# Reshaping a helical minibinder against an RND transporter

The starting design is a 72-residue minibinder that lays its first helix across strands of its target, an RND transporter from Burkholderiales. The target sequence may represent just one domain of that protein.

Target sequence: MKHFTTLIATLVTSAAFAQAGPPATEAEVRKVDKDAGKITLKHGEIKNLDMPAMSMVFQVKDKTLLDKVKPGDKVSFTADKIDGAYTVLSIEPAR

Starting design: SAADLERLDSLIEMLRIQIEYAVDQIGDFVEGLRTGEIRSRRQILEAIRERRETRREIVATIREMRSVAAQL

The two are predicted to dock like this:
Amino acid sequence: MKHFTTLIATLVTSAAFAQAGPPATEAEVRKVDKDAGKITLKHGEIKNLDMPAMSMVFQVKDKTLLDKVKPGDKVSFTADKIDGAYTVLSIEPAR
Amino acid sequence: SAADLERLDSLIEMLRIQIEYAVDQIGDFVEGLRTGEIRSRRQILEAIRERRETRREIVATIREMRSVAAQL
């Protein structure tokens, strides 16, 4: 009985977790500028920003995010507008 | 109207984004020529096509800004 209750709670948590944070967007990395903390992405629609597919320059929340990507990479990323600046919150290589 | 002013504000923001990207494209082109990364006719033509596309988007944004401004 305890294990079944734990599984149900896990399933509900997984559903709530799927709603956490901005939705991920697919993109291609065009340019990485680690010194400036900027990345240029050719991205699909960013729903949380009501932004159409376009290429644009983003700042990064954490410069170490840029260590795992390079120009030409296909990526999945999240972004938000922080203090007036469009900012990548997370980014990971897509397969 | 207040809706028209919000729309214009959004278009100004979009224009700022587009201009920043256009400047970034110019920097990439100049650097690519300097390093030799851009040297073939195909690479140059692709870079020009990308810049032309960005310019087209900027013009469309300005056109819509003019249209909204005319309604104020």

The binder's Met14, Ile17 and Tyr21 cover a largely hydrophobic patch around target Met54 and Met56. Acidic binder residues flank them: Glu13 pairs with target Lys81, Asp24 and Asp28 with target Lys31, and Glu50, from the second helix, with target Arg30.

All structures and outcomes here are computed predictions, not experimental measurements. Each candidate is made from, and compared with, the best design so far, called the incumbent.

## The acidic residues of the first helix

The binder's Glu13 forms a salt bridge with target Lys81 and a hydrogen bond to Tyr86. How does E13S change binding?

It erodes predicted binding, and the starting design stays. The candidate cannot be placed on the target with confidence. Serine is uncharged and probably too short to replace the glutamate's interactions.

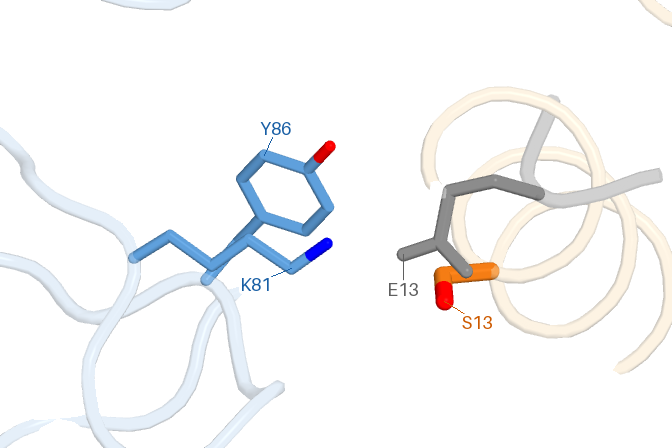
E13S beside target Lys81 and Tyr86, with the old side chain in gray, the new one in orange and target residues in blue. Each close-up shows one of several predicted models, with close polar atoms joined by dashes; a bond that most other predictions lack is treated as absent in the text.

Two turns along, the binder's Glu20 rests against target Val57. Does E20F leave binding intact?

No, it is predicted to impair binding. An aromatic ring might seem a natural neighbor for valine, but no reliable pose emerges, so the contacts offer no explanation.

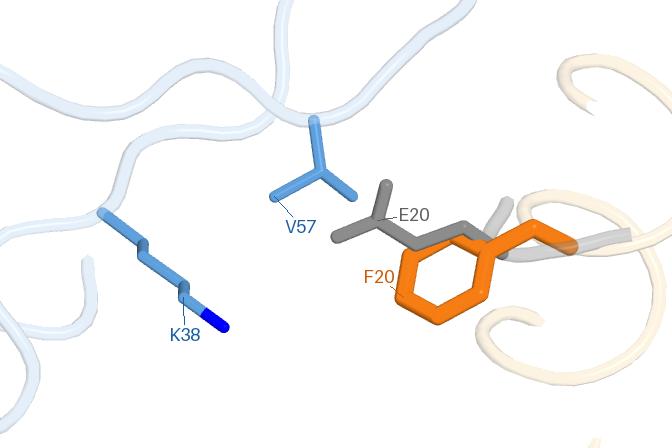
E20F with target Lys38 and Val57.

The binder's Asp24 pairs with target Lys31, hydrogen-bonds to Thr40 and touches Val57. Is D24W a neutral change?

No, it is predicted to be highly detrimental, and the binder's placement becomes uncertain. Tryptophan removes the charge and probably brings more bulk than this partly polar site can hold.

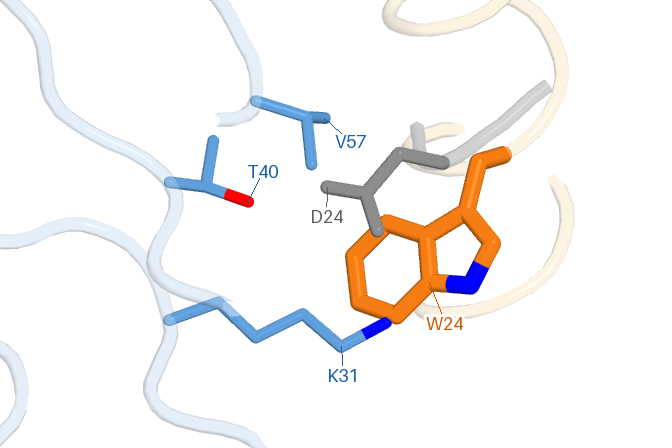
D24W laid onto the earlier design's pose, with target Lys31, Thr40 and Val57.

## Around the edges of the interface

On the binder's second helix, Arg51 makes no lasting contact with the target. Does R51L make this a weaker binder?

It is predicted to be stronger, in fact, and the candidate becomes the incumbent. Leu51 makes no lasting contact either, so the contacts do not explain the gain. An effect on the binder's own fold or overall charge is possible.

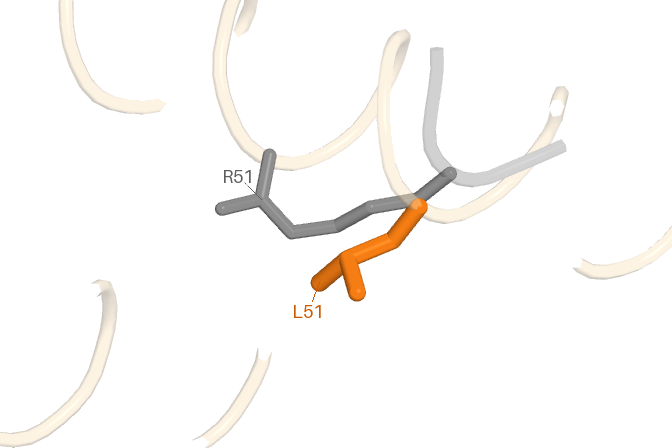
R51L, with no target residue near enough to be drawn.

In this incumbent, the binder's Glu13 still engages target Lys81 and Tyr86. In which direction does E13A shift affinity?

Predicted affinity drops sharply, and no dependable pose is found. Alanine suits a helix well, so its loss alongside that of serine suggests that the glutamate's reach and charge matter in this arrangement.

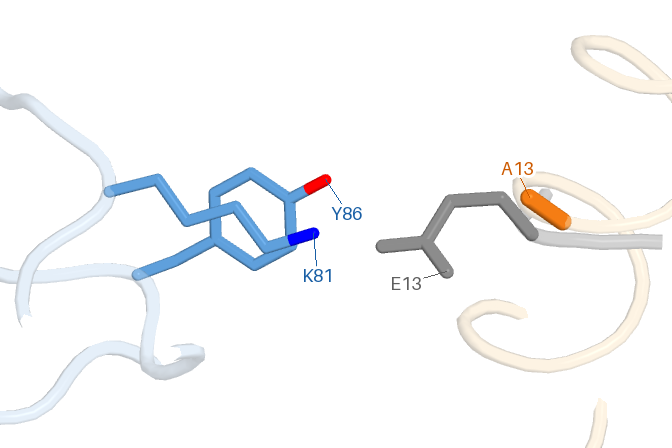
E13A with target Lys81 and Tyr86.

The binder's Glu50 forms a salt bridge with target Arg30. Is it true or false that E50H binds less tightly than the incumbent?

True, it is predicted to bind far less tightly. His50 still touches target Arg30 and hydrogen-bonds to it, but a mostly neutral histidine is probably a poor substitute for a negative charge beside arginine.

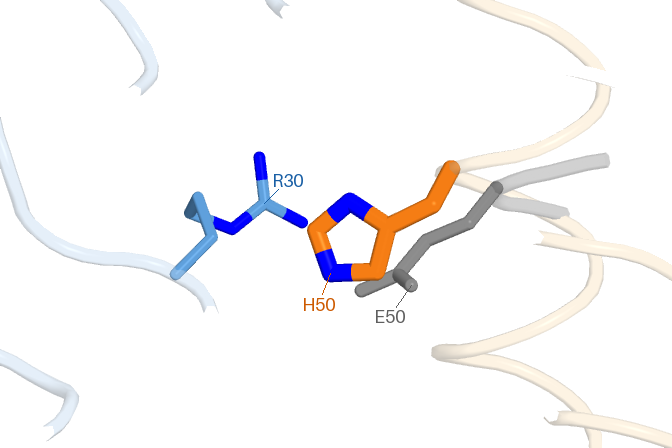
E50H with target Arg30.

## The methionine-rich center

On the first helix, the binder's Met14 lies against target Pro52 and Met54. What does M14V do to binding?

It boosts predicted binding and joins R51L in the incumbent. Val14 sits against target Met51 and Pro52. Elsewhere, binder Gln18 gains contact with target Met54, binder Tyr21 reaches target Val57, and binder Glu53 forms a salt bridge with target Lys42. In exchange, binder Asp24 loses its salt bridge to target Lys31 and its contact with Val57, and binder Asp28 no longer nestles against that lysine. The shorter side chain may let the helices settle more favorably, though no one new contact can take the credit.

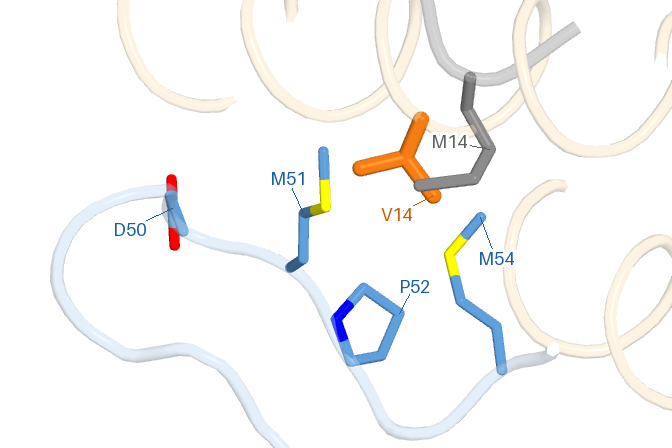
M14V with target Asp50, Met51, Pro52 and Met54.

The binder's Tyr21 now spans target Thr40, Ser55 and Val57. Does binding survive Y21L intact?

No, modelled binding is impaired. Of those partners, Leu21 keeps only Ser55. Binder Val14 picks up target Met54, but binder Glu50 loses its salt bridge with target Arg30. Leucine seems unable to cover the surface that the broad ring does.

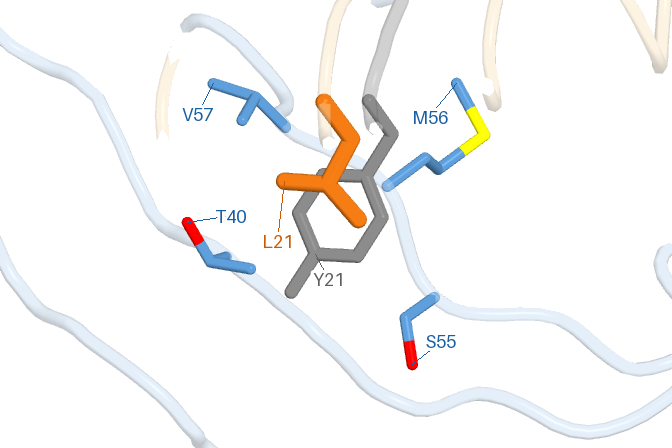
Y21L with target Thr40, Ser55, Met56 and Val57.

Y21Q replaces the same ring, over target Thr40, Ser55 and Val57, with a flexible amide. Is that neutral as far as binding goes?

No, the prediction is strongly detrimental. Gln21 only grazes target Thr40, Ser55, Met56 and Val57. Giving up hydrophobic character as well as the ring probably explains why it fares worse than leucine.

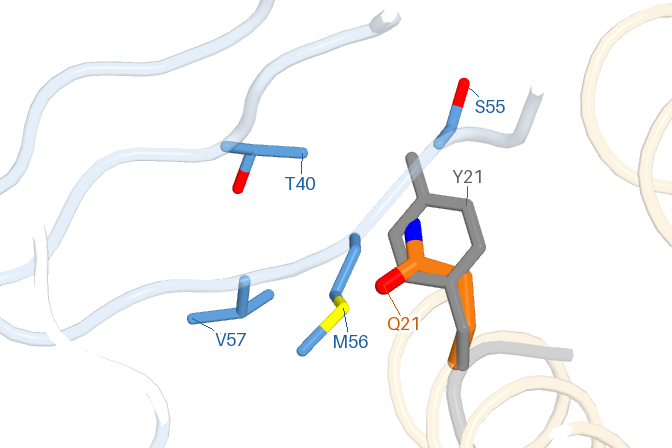
Y21Q with target Thr40, Ser55, Met56 and Val57.

Would Y21V, which puts a small branched side chain where the tyrosine meets target Thr40, Ser55 and Val57, make a weaker binder?

Yes, a weaker binder is predicted, and Tyr21 stays. Val21 touches target Ser55 and Met56, while binder Val14 gains target Met54 and binder Ile17 gains target Met51. Like leucine, valine misses target Thr40 and Val57, which suggests that the ring's reach is valuable.

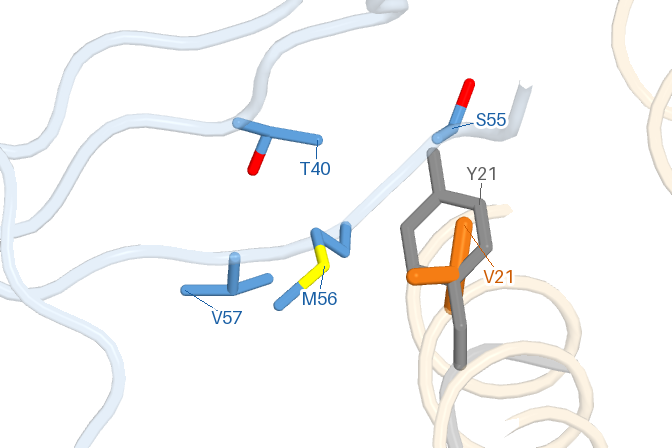
Y21V with target Thr40, Ser55, Met56 and Val57.

The binder's Ile17 sits among target Met54, Met56 and Tyr86. Which way does I17R move affinity?

Affinity is expected to fall. Arg17 keeps target Met56 and Tyr86 but trades Met54 for Met51. Binder Glu13 comes to rest on target Tyr86, and binder Tyr21 loses target Val57. A long, charged side chain is probably awkward in this hydrophobic spot.

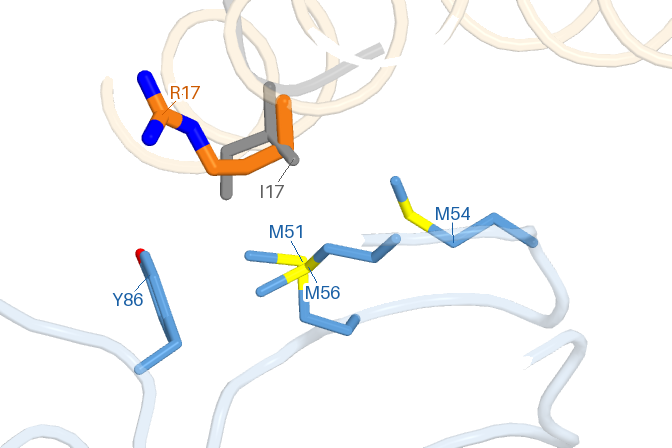
I17R with target Met51, Met54, Met56 and Tyr86.

I17G removes altogether the side chain that touches target Met54, Met56 and Tyr86. Is it true that this candidate binds less tightly than the incumbent?

No, it is predicted to bind more tightly, and the incumbent becomes R51L+M14V+I17G. The pose shifts, and the backbone of Gly17 hydrogen-bonds to the backbone of target Val57. Binder Asp9 gains a salt bridge with target Lys81, and binder Ser10 a hydrogen bond to it. Binder Glu13 gives up its bonds to target Lys81 and Tyr86 and leans on Gly84, while binder Val14 leaves target Pro52.

Glycine usually destabilizes a helix. Here it probably lets the helix approach the target strand more closely than isoleucine or arginine allows.

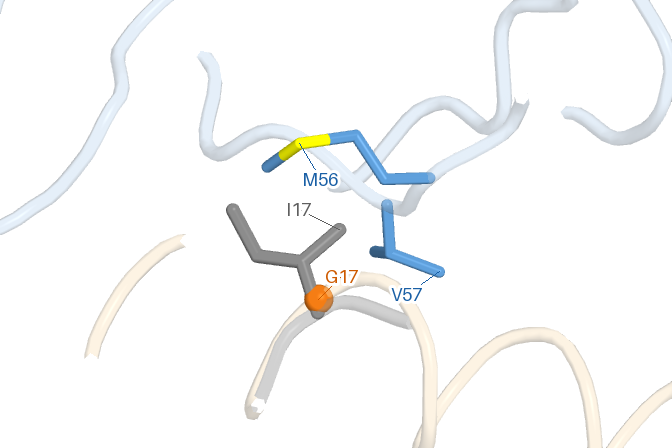
I17G with target Met56 and Val57, the old binder laid onto the new pose.

## Along the first helix

Near the start of the helix, the binder's Glu6 only brushes target Lys81. How does E6I affect binding?

It leaves predicted binding about as it is, and the mutation is not kept. Ile6 has no persistent contact with the target, so this position seems to contribute little to the interface.

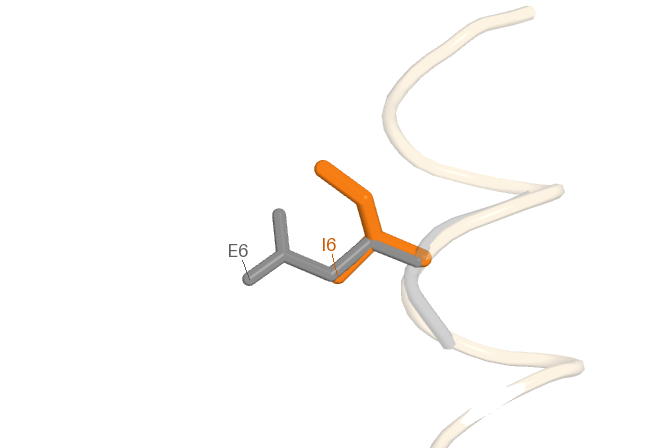
E6I, with no target residue near enough to be drawn.

The binder's Gln18 lies against target Met54. Does Q18N, which shortens it by one carbon, leave binding intact?

No, it severely impairs predicted binding. Asn18 hydrogen-bonds to the backbone of target Ser55 instead of resting on Met54. The new bond apparently cannot make up for the longer side chain's fit against the methionine.

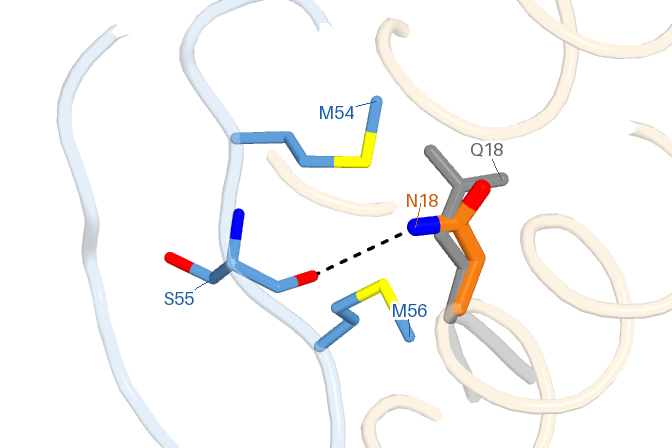
Q18N with target Met54, Ser55 and Met56.

Is Q18T, which swaps the same neighbor of target Met54 for threonine, a neutral change?

No, it is computed to be detrimental. Thr18 only skims target Met54, Ser55 and Met56. Binder Glu13 exchanges its contact with target Gly84 for a hydrogen bond to the Tyr86 backbone, and binder Glu53 loses its salt bridge with target Lys42. Both shorter replacements suggest that glutamine's length matters.

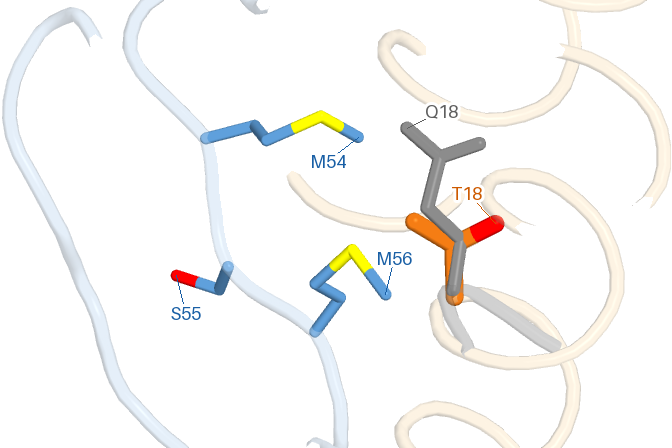
Q18T with target Met54, Ser55 and Met56.

The binder's Ser10 hydrogen-bonds to target Lys81. Might S10L make the binder weaker?

Yes, much weaker by prediction. Leu10 presses against target Lys81, and a backbone hydrogen bond links it to target Tyr86. The likely costs are the lysine's loss of a polar partner and the extra bulk where a small residue fits.

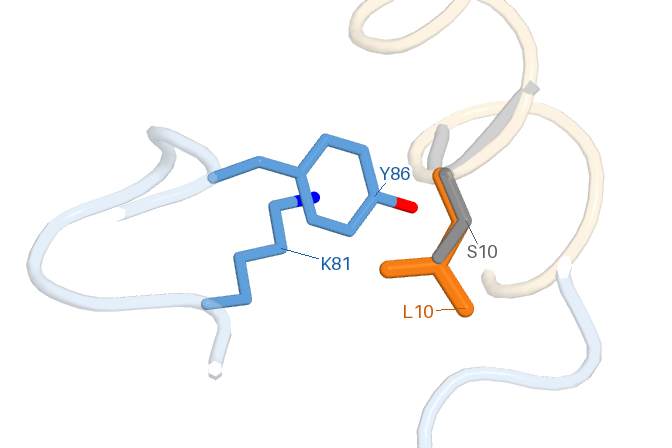
S10L with target Lys81 and Tyr86, the old binder laid onto the new pose.

## Acidic side chains beside the target's strands

In the incumbent, the binder's Glu20 touches target Lys38 and Val57 and forms a salt bridge with the lysine. In which direction does E20R shift affinity?

The predicted shift is downward. Arg20 keeps target Val57 but loses Lys38, probably because reversing the charge turns an attraction into a repulsion.

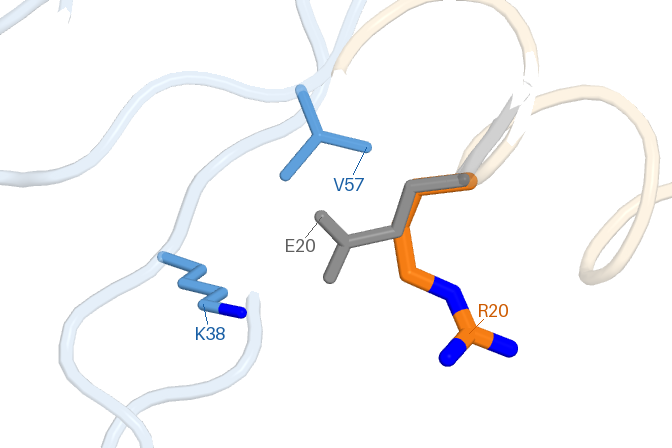
E20R with target Lys38 and Val57.

From the second helix, the binder's Glu57 rests on target Met54 and hydrogen-bonds to the backbone of Ser55. Is it true or false that E57W binds less tightly than the incumbent?

True, and the predicted loss is large. Trp57 contacts target Ala53 and Met54 but lacks the hydrogen bond. Added hydrophobic surface seems not to replace that polar anchor, and the bulky ring may also fit poorly.

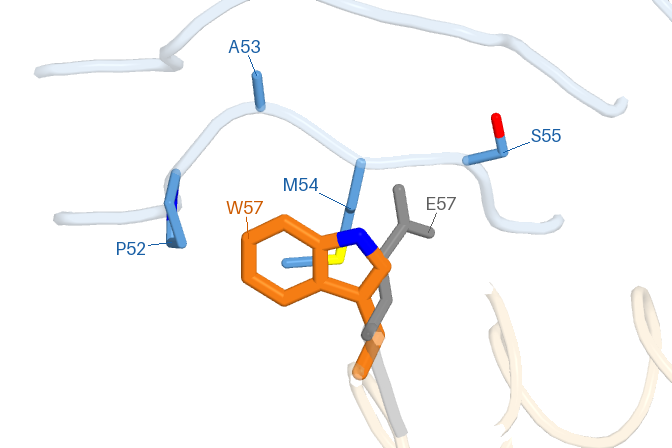
E57W with target Pro52, Ala53, Met54 and Ser55.

## The interface as a whole

The best design is R51L+M14V+I17G. It is predicted to bind far better than the starting design, and its interface is modelled with confidence.

Final sequence: SAADLERLDSLIEVLRGQIEYAVDQIGDFVEGLRTGEIRSRRQILEAIRELRETRREIVATIREMRSVAAQL

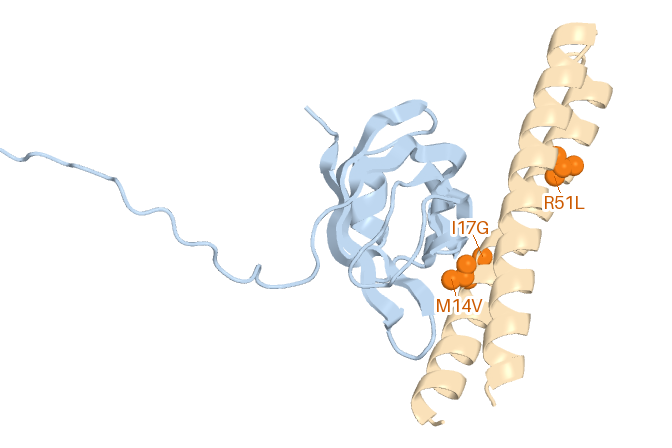
The whole final complex, with the target in pale blue, the binder in pale orange and the side chains that differ from the start as orange spheres.

What does this target want from a binder?

At the center, the predictions favor a helix that lies close to the target strand running from Met54 to Val57. On the binder, that means a compact valine at 14, which ends up against target Met54 and Tyr86, and a glycine at 17, where the backbones meet. Nearby binder positions do better with reach: glutamine at 18 for target Met54, and tyrosine at 21 for target Thr40 and Ser55.

Around the center, the predictions favor acidic and small polar groups facing the target's lysines. Binder Asp9 and Ser10 meet target Lys81, binder Glu20 meets target Lys38, binder Asp24 and Asp28 both pair with target Lys31 in the final pose, and binder Glu53 meets target Lys42. Glutamate is also preferred at binder position 13, now against target Gly84, Ala85 and Tyr86, and at 57, where it bonds to the target backbone. Binder Glu50 and Leu51 are favored over the alternatives tried, although neither is among the final contacts.

The predictions argue against removing or reversing the charges at binder positions 13, 20, 24, 50 and 57, shrinking positions 18 or 21, and placing arginine at 17. They also disfavor bulky hydrophobic replacements for the polar residues at 10, 20, 24 and 57. On this surface, close fit and complementary charge appear to count for more than larger side chains.